A methionine in the target, peptidoglycan recognition protein 17 from Deltocephalinae, meets two parts of a 69-residue minibinder at once, hydrogen-bonding to a loop and resting against a helix. All structures and binding effects here come from computation, not from experiment.

Target: MYLALDSDDNFFKNIKEPTDRGQNRVFVDAQPVSIVPRETWGAAPARVETPLPGGVVKHVLYVYASHTRCCYSLDECSAQLRNLQQRCFDKDKDDIFYNFMIGGDGQVYEGRGWHLAPDKYLRLGDHMDPATIYVAYIGDFADINPNIKQWHAGWKLLEHGFRNKIISERDFFMYYCS

Starting binder: KKLLRSSDFVRIIKKNSRNPDGSYTDEMKKLLDGVQEKYGMTLEEIEEEFKESPMLVIFMLAPVYLEQQ

Predicted complex (target, then binder):
């Protein structure tokens, strides 16, 4: 079961079961998500590619990218991503850590993508499923938040994953520091 | 440091968004104020978006909720 809200909710009163008999209320974005492929931002090939356990995305976890600052153009974001990937190689890792990265330009950049596992999972308690992918906002967010373009792109990516059955759980996760 | 699962968040909002008289709770008002500030939207625009895309509104509320914790 996914989270099921309908437009008749007086702000969340009437959560419906998803699905099928009648019409589902779906959060349809008519515009497909556009993903900047690895070759466009100048990624080097991954040293090792490890498939997601079980072959399907169970969970999507939104995080803030470490060691980045805000970027607002393809060139700026690409340069940071190449640098971030190199830092991973310097630490003897297989590739840039994240599956997708979202710049202040509102673009979704392909990291490990939908089908490959990260090198390791962040310790976020004992409930993080190995089939989790990471979507990271590029920027330094100690005193500011990701901008509206970044939030919108994060949603479009998630909605694409739900609609195309790439993601098996109809949930998302957000990590935060207090 | 904390992790927020969207399904847990919907339960929190559903339980705590409105008083018995139908008005927003103080907690929900603070959350909606933060959403208005973060996204540059009026309350009416947020409510209208919920009618069209409830899960998008949940996605928009979650970061603000986390900041307020």
């Amino acid at each position: 079961m996914y989270l099921a809200l309908d437009s008749d909710d007086n702000f969340f009163k009437n959560i419906k079961e998803p699905t099928d008999r009648g019409q589902n209320r779906v959060f349809v974005d008519a515009q497909p998500v556009s993903i900047v492929p690895r070759e466009t931002w100048g990624a080097a090939p991954a040293r090792v590619e490890t498939p997601l356990p079980g072959g399907v995305v169970k969970h999507v976890l939104y995080v803030y990218a470490s060691h980045t600052r805000c970027c607002y153009s393809l060139d700026e974001c690409s340069a940071q991503l190449r640098n971030l990937q190199q830092r991973c190689f310097d630490k003897d890792k297989d590739d840039i850590f994240y599956n997708f990265m979202i710049g202040g330009d509102g673009q979704v950049y392909e990291g490990r993508g939908w089908h490959l596992a990260p090198d390791k999972y962040l310790r976020l308690g004992d409930h993080m499923d190995p089939a989790t992918i990471y979507v990271a906002y590029i920027g330094d967010f100690a005193d500011i938040n990701p901008n509206i373009k970044q939030w919108h792109a994060g949603w479009k990516l998630l909605e694409h994953g739900f609609r195309n059955k790439i993601i098996s759980e109809r949930d998302f996760f957000m990590y935060y520091c207090s | 440091k904390k992790l927020l699962r969207s399904s847990d968040f919907v339960r929190i909002i559903k339980k705590n968004s409105r008083n018995p008289d139908g008005s927003y709770t103080d907690e929900m008002k603070k959350l909606l104020d933060g959403v208005q500030e973060k996204y540059g939207m009026t309350l009416e625009e947020i409510e209208e978006e919920f009618k069209e895309s409830p899960m998008l509104v949940i996605f928009m509320l979650a970061p603000v909720y986390l900041e307020q914790q």

That methionine is M174. The binder's opening residues run along target residues 171–177, while its fourth helix covers target W151, W155, F172 and M174. Each design mutates the baseline, meaning the best binder so far, and is compared with it.

## Positions 1 and 5

What does K1G/R5L do? It is predicted to diminish binding greatly, and no reliable pose emerges. In the baseline, binder K1 touches target Y175 and C177, and binder R5 forms salt bridges with target E169 and D171. Leucine cannot pair with those acids, a plausible cost, although the glycine may also contribute.

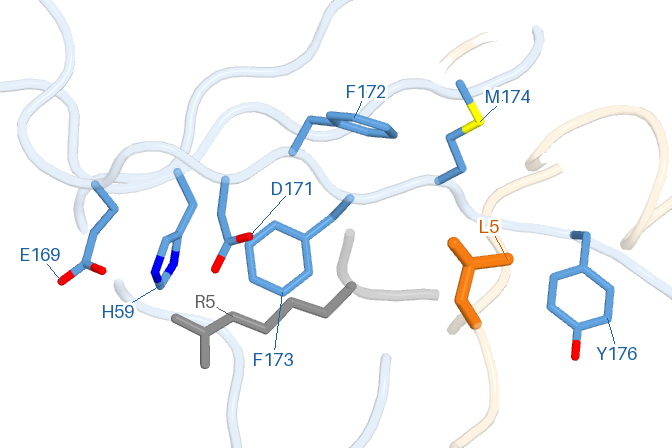
R5L, laid onto the earlier pose near target E169 and D171, with the old side chain gray, the new orange and target residues blue. In every panel, a dashed line is a polar contact in that particular model; the text counts only contacts that most of the models share.

## Positions 13 and 65

How does I13L/Y65F fare? It is predicted to boost binding and becomes the baseline. Neither position holds a steady target contact before or after, so the contacts leave the gain unexplained.

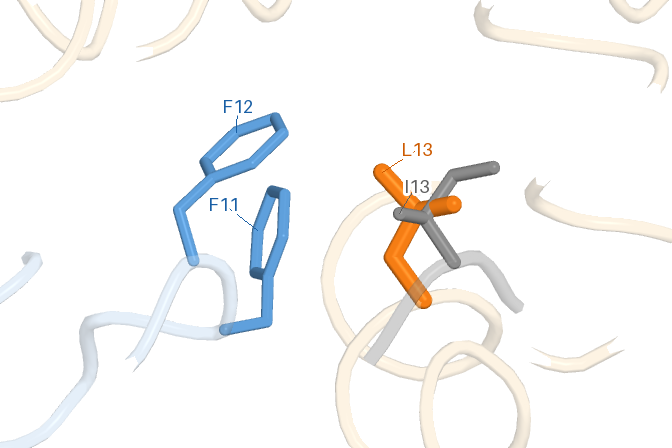
I13L beside target F11 and F12.

## Positions 14 and 66

What about K14Y/L66W? Predicted binding diminishes sharply. Binder position 14 gives up a salt bridge with target D9 while reaching target L3, and position 66 keeps target Y176 but loses M174. The pose shifts, perhaps to accommodate one or both bulky rings.

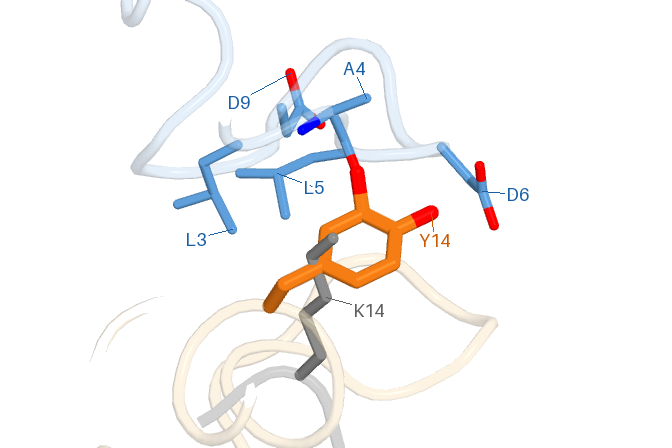
K14Y near target L3, L5 and D9.

## Position 63

Does P63N matter? It boosts predicted binding and is carried forward. Both residues lie against target W151 and M174, but binder E67 now also leans on target N145 and W151, and binder E52 reaches target R21. Removing proline may let the fourth helix settle more comfortably.

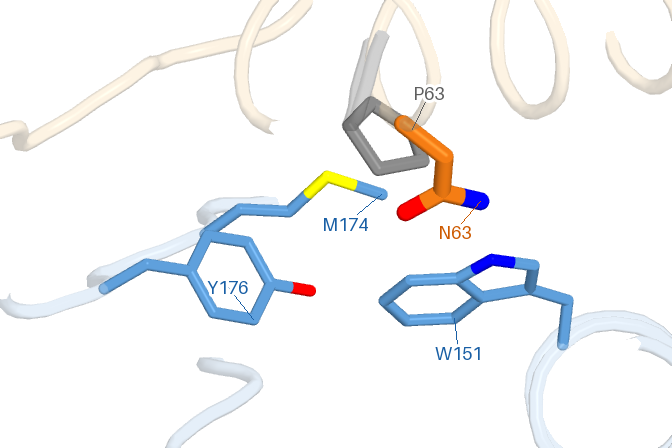
P63N with target W151, M174 and Y176.

## Position 4

What follows from L4Y? The mutation is expected to diminish binding greatly. Its backbone hydrogen bond to target M174 persists, while binder M28 loses target F11. These contacts hardly explain the drop, though the ring may be too bulky here.

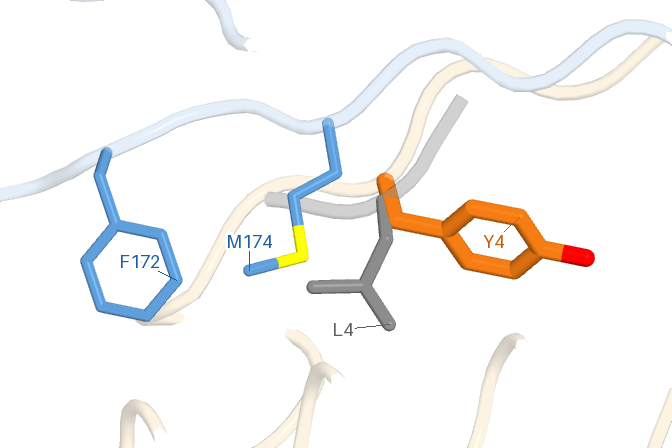
L4Y alongside target F172 and M174.

## Positions 59 and 63

How does the target receive F59L/N63Y? Modelled binding diminishes steeply, with no dependable pose. Baseline F59 sits among target Y62, G154, W155, L158, F172 and M174. Leucine may underfill this hydrophobic pocket, or tyrosine at 63 may crowd target W151 and M174.

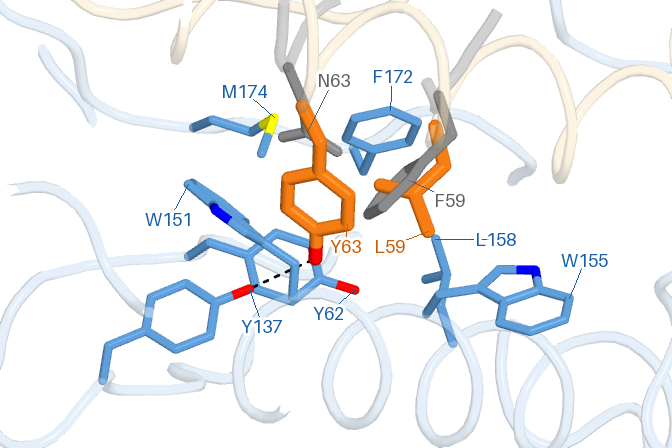
F59L/N63Y amid target Y62, W151, W155 and M174.

## Positions 4 and 49

What happens with L4Y/E49K? The pair is predicted to diminish binding severely. Binder position 49 swaps a salt bridge with target R25 for one with target E159, and binder S6 loses a backbone hydrogen bond to target D171. L4Y alone already fares badly, so the charge reversal's effect is unclear.

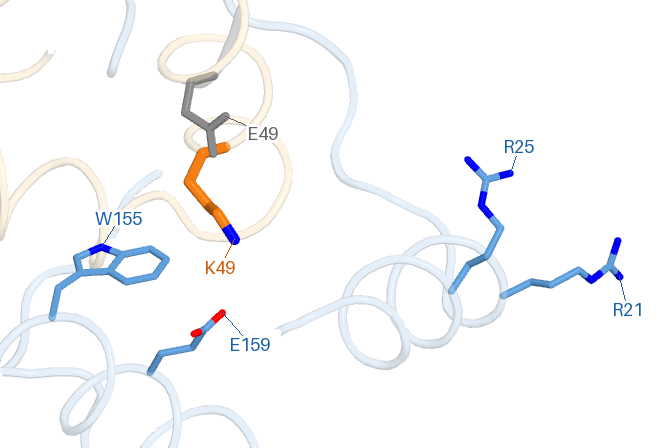
E49K with target R25, W155 and E159.

## Position 54

Does P54T make a difference? Predicted binding holds level, and the baseline stays. The proline has no steady partner and threonine only grazes target F11 and K13, suggesting that this position contributes little.

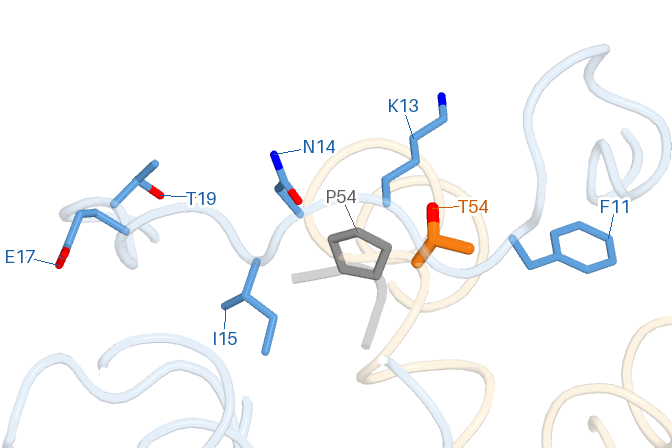
P54T near target F11 and K13.

## Position 6

What is the effect of S6W? It greatly diminishes computed binding. Serine hydrogen-bonds to target D171 and the backbone of F172. Tryptophan keeps the backbone-to-backbone bond and touches target M174, but loses the other bonds. The pose moves, and binder R5 parts from target E169. A small polar side chain seems to hold this segment in place.

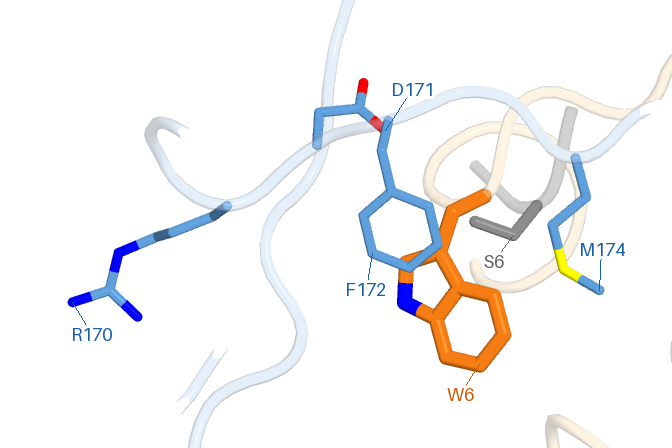
S6W against target D171, F172 and M174.

## Positions 10 and 39

Where does V10I/Y39R lead? This design is predicted to diminish binding. Binder I10 merely brushes target F11. Arginine keeps tyrosine's contacts with target F27 and I148, adds W151 and H152, and hydrogen-bonds to the F27 backbone. Placing a charge on this largely hydrophobic patch may outweigh the extra contacts, though neither mutation is tested alone.

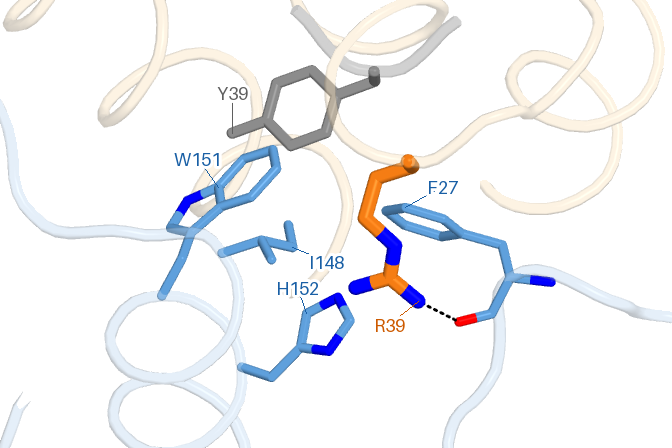
Y39R among target F27, I148, W151 and H152.

## Positions 14 and 53

What comes of K14Q/S53A? Modelled binding is essentially unchanged, so neither mutation is kept. Binder K14 has no steady partner in this baseline, and glutamine finds target F11. Position 53 only skims target R25 either way, so both positions look peripheral.

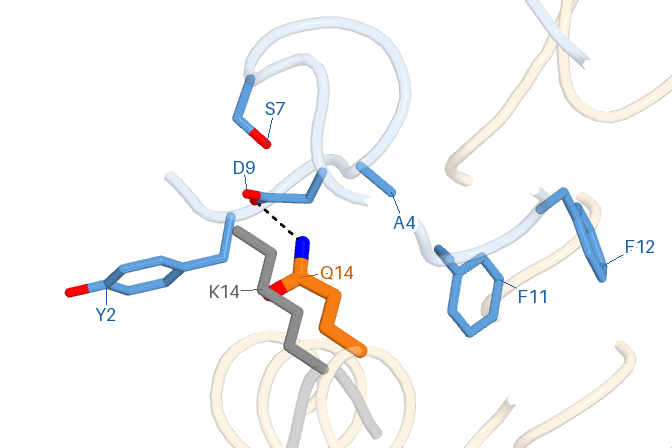
K14Q near target D9, F11 and F12.

## Position 51

How does K51T compare? Predicted binding is about the same, and the baseline stands. Lysine's faint contact with target R21 gives way to contact with target P18 and a hydrogen bond to the target K16 backbone. That bond may simply replace one with water.

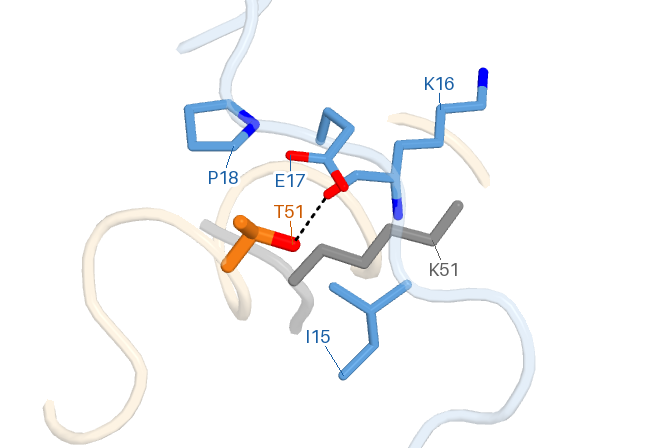
K51T beside target K16 and P18.

## Position 63 again

What does N63S change? Computed binding stays level, and asparagine remains. Serine keeps target W151 but lets go of M174. Its similar showing suggests that the earlier gain owes more to removing proline than to asparagine itself.

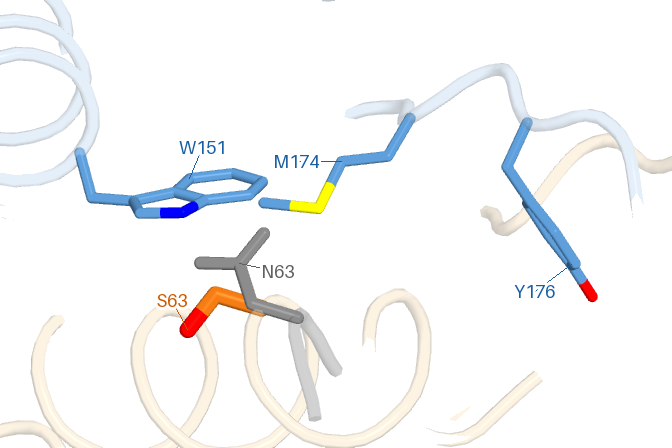
N63S with target W151, M174 and Y176.

## Positions 4 and 66

And L4V/L66I? Expected binding is much the same, leaving the baseline in place. Although the pose shifts, binder V4 keeps the backbone bond to target M174, and binder I66 still covers target M174 and Y176. Both positions appear to tolerate aliphatic swaps.

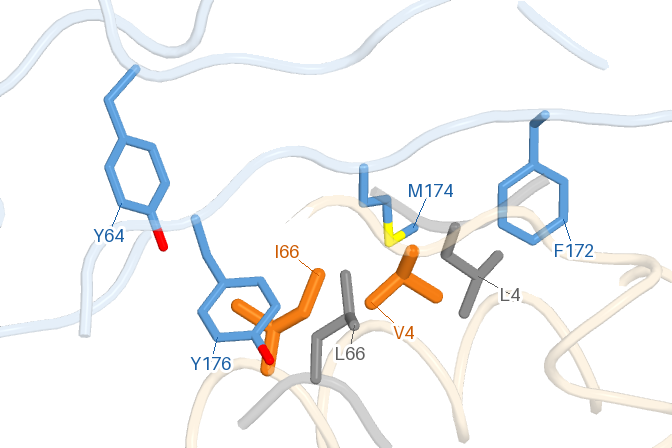
L4V/L66I around target M174 and Y176.

## Positions 22 and 59

How does G22H/F59M turn out? It is predicted to diminish binding greatly. Binder H22 scarcely reaches target N14. Methionine stays in phenylalanine's pocket but loses target M174, and the pose shifts. A flexible chain may replace a flat ring poorly, though losing the loop glycine could also matter.

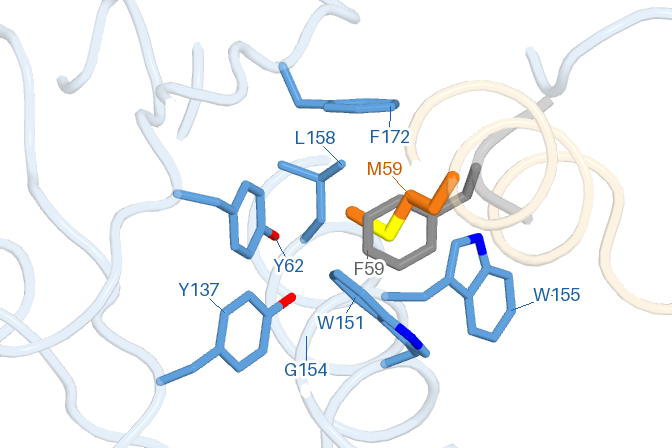
F59M among target Y62, W155, L158 and F172.

## Positions 56 and 59

What does L56I/F59Y bring? Predicted binding diminishes drastically, and the binder cannot be placed reliably. Baseline L56 and F59 both rest on target W155. Tyrosine may bury an unpaired hydroxyl in the pocket, or the β-branched isoleucine may disturb the helix.

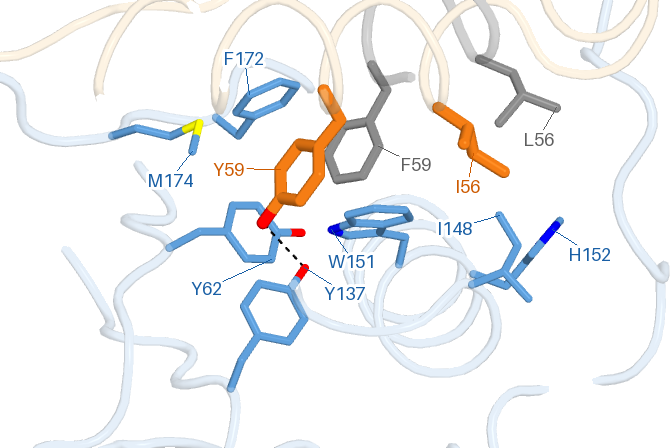
L56I/F59Y near target Y62, Y137, W151 and F172.

## Positions 3 and 54

What results from L3M/P54Q? Computed binding is greatly diminished, with no trustworthy pose. Baseline L3 lies against target F173 and Y175, whereas binder P54 lacks a steady partner. Since position 54 tolerates threonine, suspicion falls on L3M, but glutamine may behave differently.

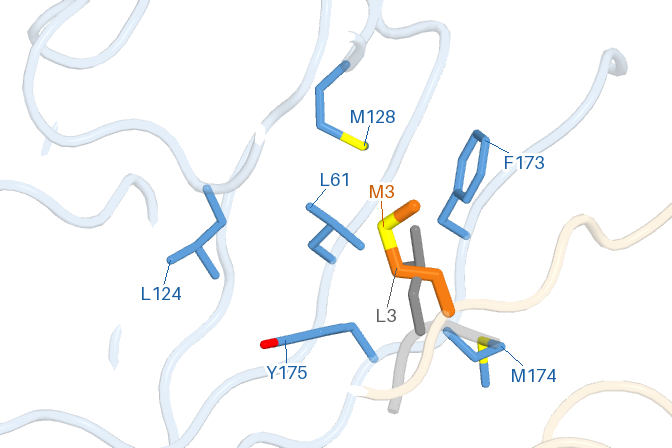
L3M beside target M128, F173 and Y175.

## Positions 11 and 49

How does R11E/E49I perform? It is predicted to boost binding and becomes the baseline. Binder position 11 has no steady target contact either way. Position 49 trades its salt bridge with target R25 for contact with target V28. Hydrophobic packing may be worth more here than the ion pair, although R11E could contribute indirectly.

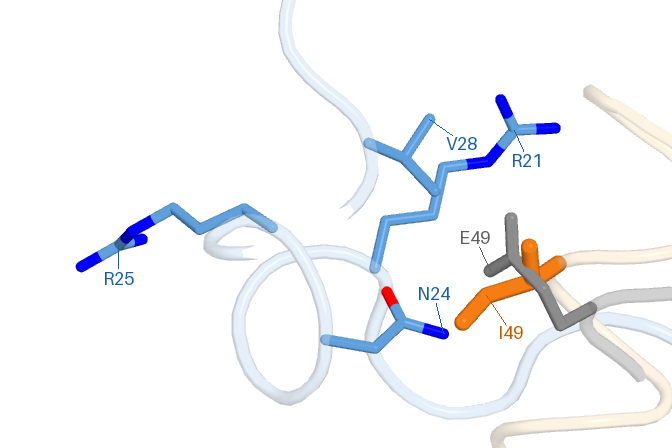
E49I near target N24, R25 and V28.

## What this target wants

The best design carries R11E/I13L/E49I/P63N/Y65F and is predicted to bind far better than the start.

Final binder: KKLLRSSDFVEILKKNSRNPDGSYTDEMKKLLDGVQEKYGMTLEEIEEIFKESPMLVIFMLANVFLEQQ

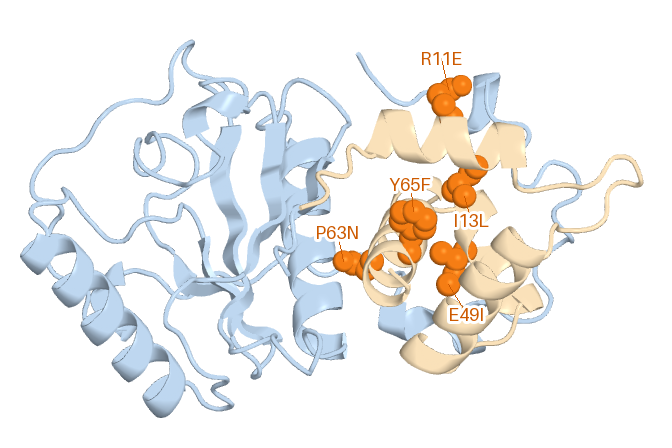
The final complex, with the target pale blue, the binder pale orange and side chains that differ from the start as orange spheres.

The predictions favor two anchors. The first is binder positions 3–7, running along the target strand: leucine at 3 against target F173 and Y175, a modest aliphatic residue at 4 whose backbone pairs with target M174, arginine at 5 facing target E169 and D171, and serines at 6 and 7 hydrogen-bonding to target D171.

The second is the binder's fourth helix, with phenylalanine at 59 in the hydrophobic pocket, leucine at 56 on target W155, asparagine or serine in place of proline at 63, and leucine or isoleucine at 66. Nearby, the favored binder sets Y39 against target F27 and I49 against target V28.

The predictions argue most directly against large aromatics at binder positions 4 and 6. They also disfavor every design that replaces binder L3, R5 or F59, or introduces R39 or W66, although each of those mutations is tested only alongside another.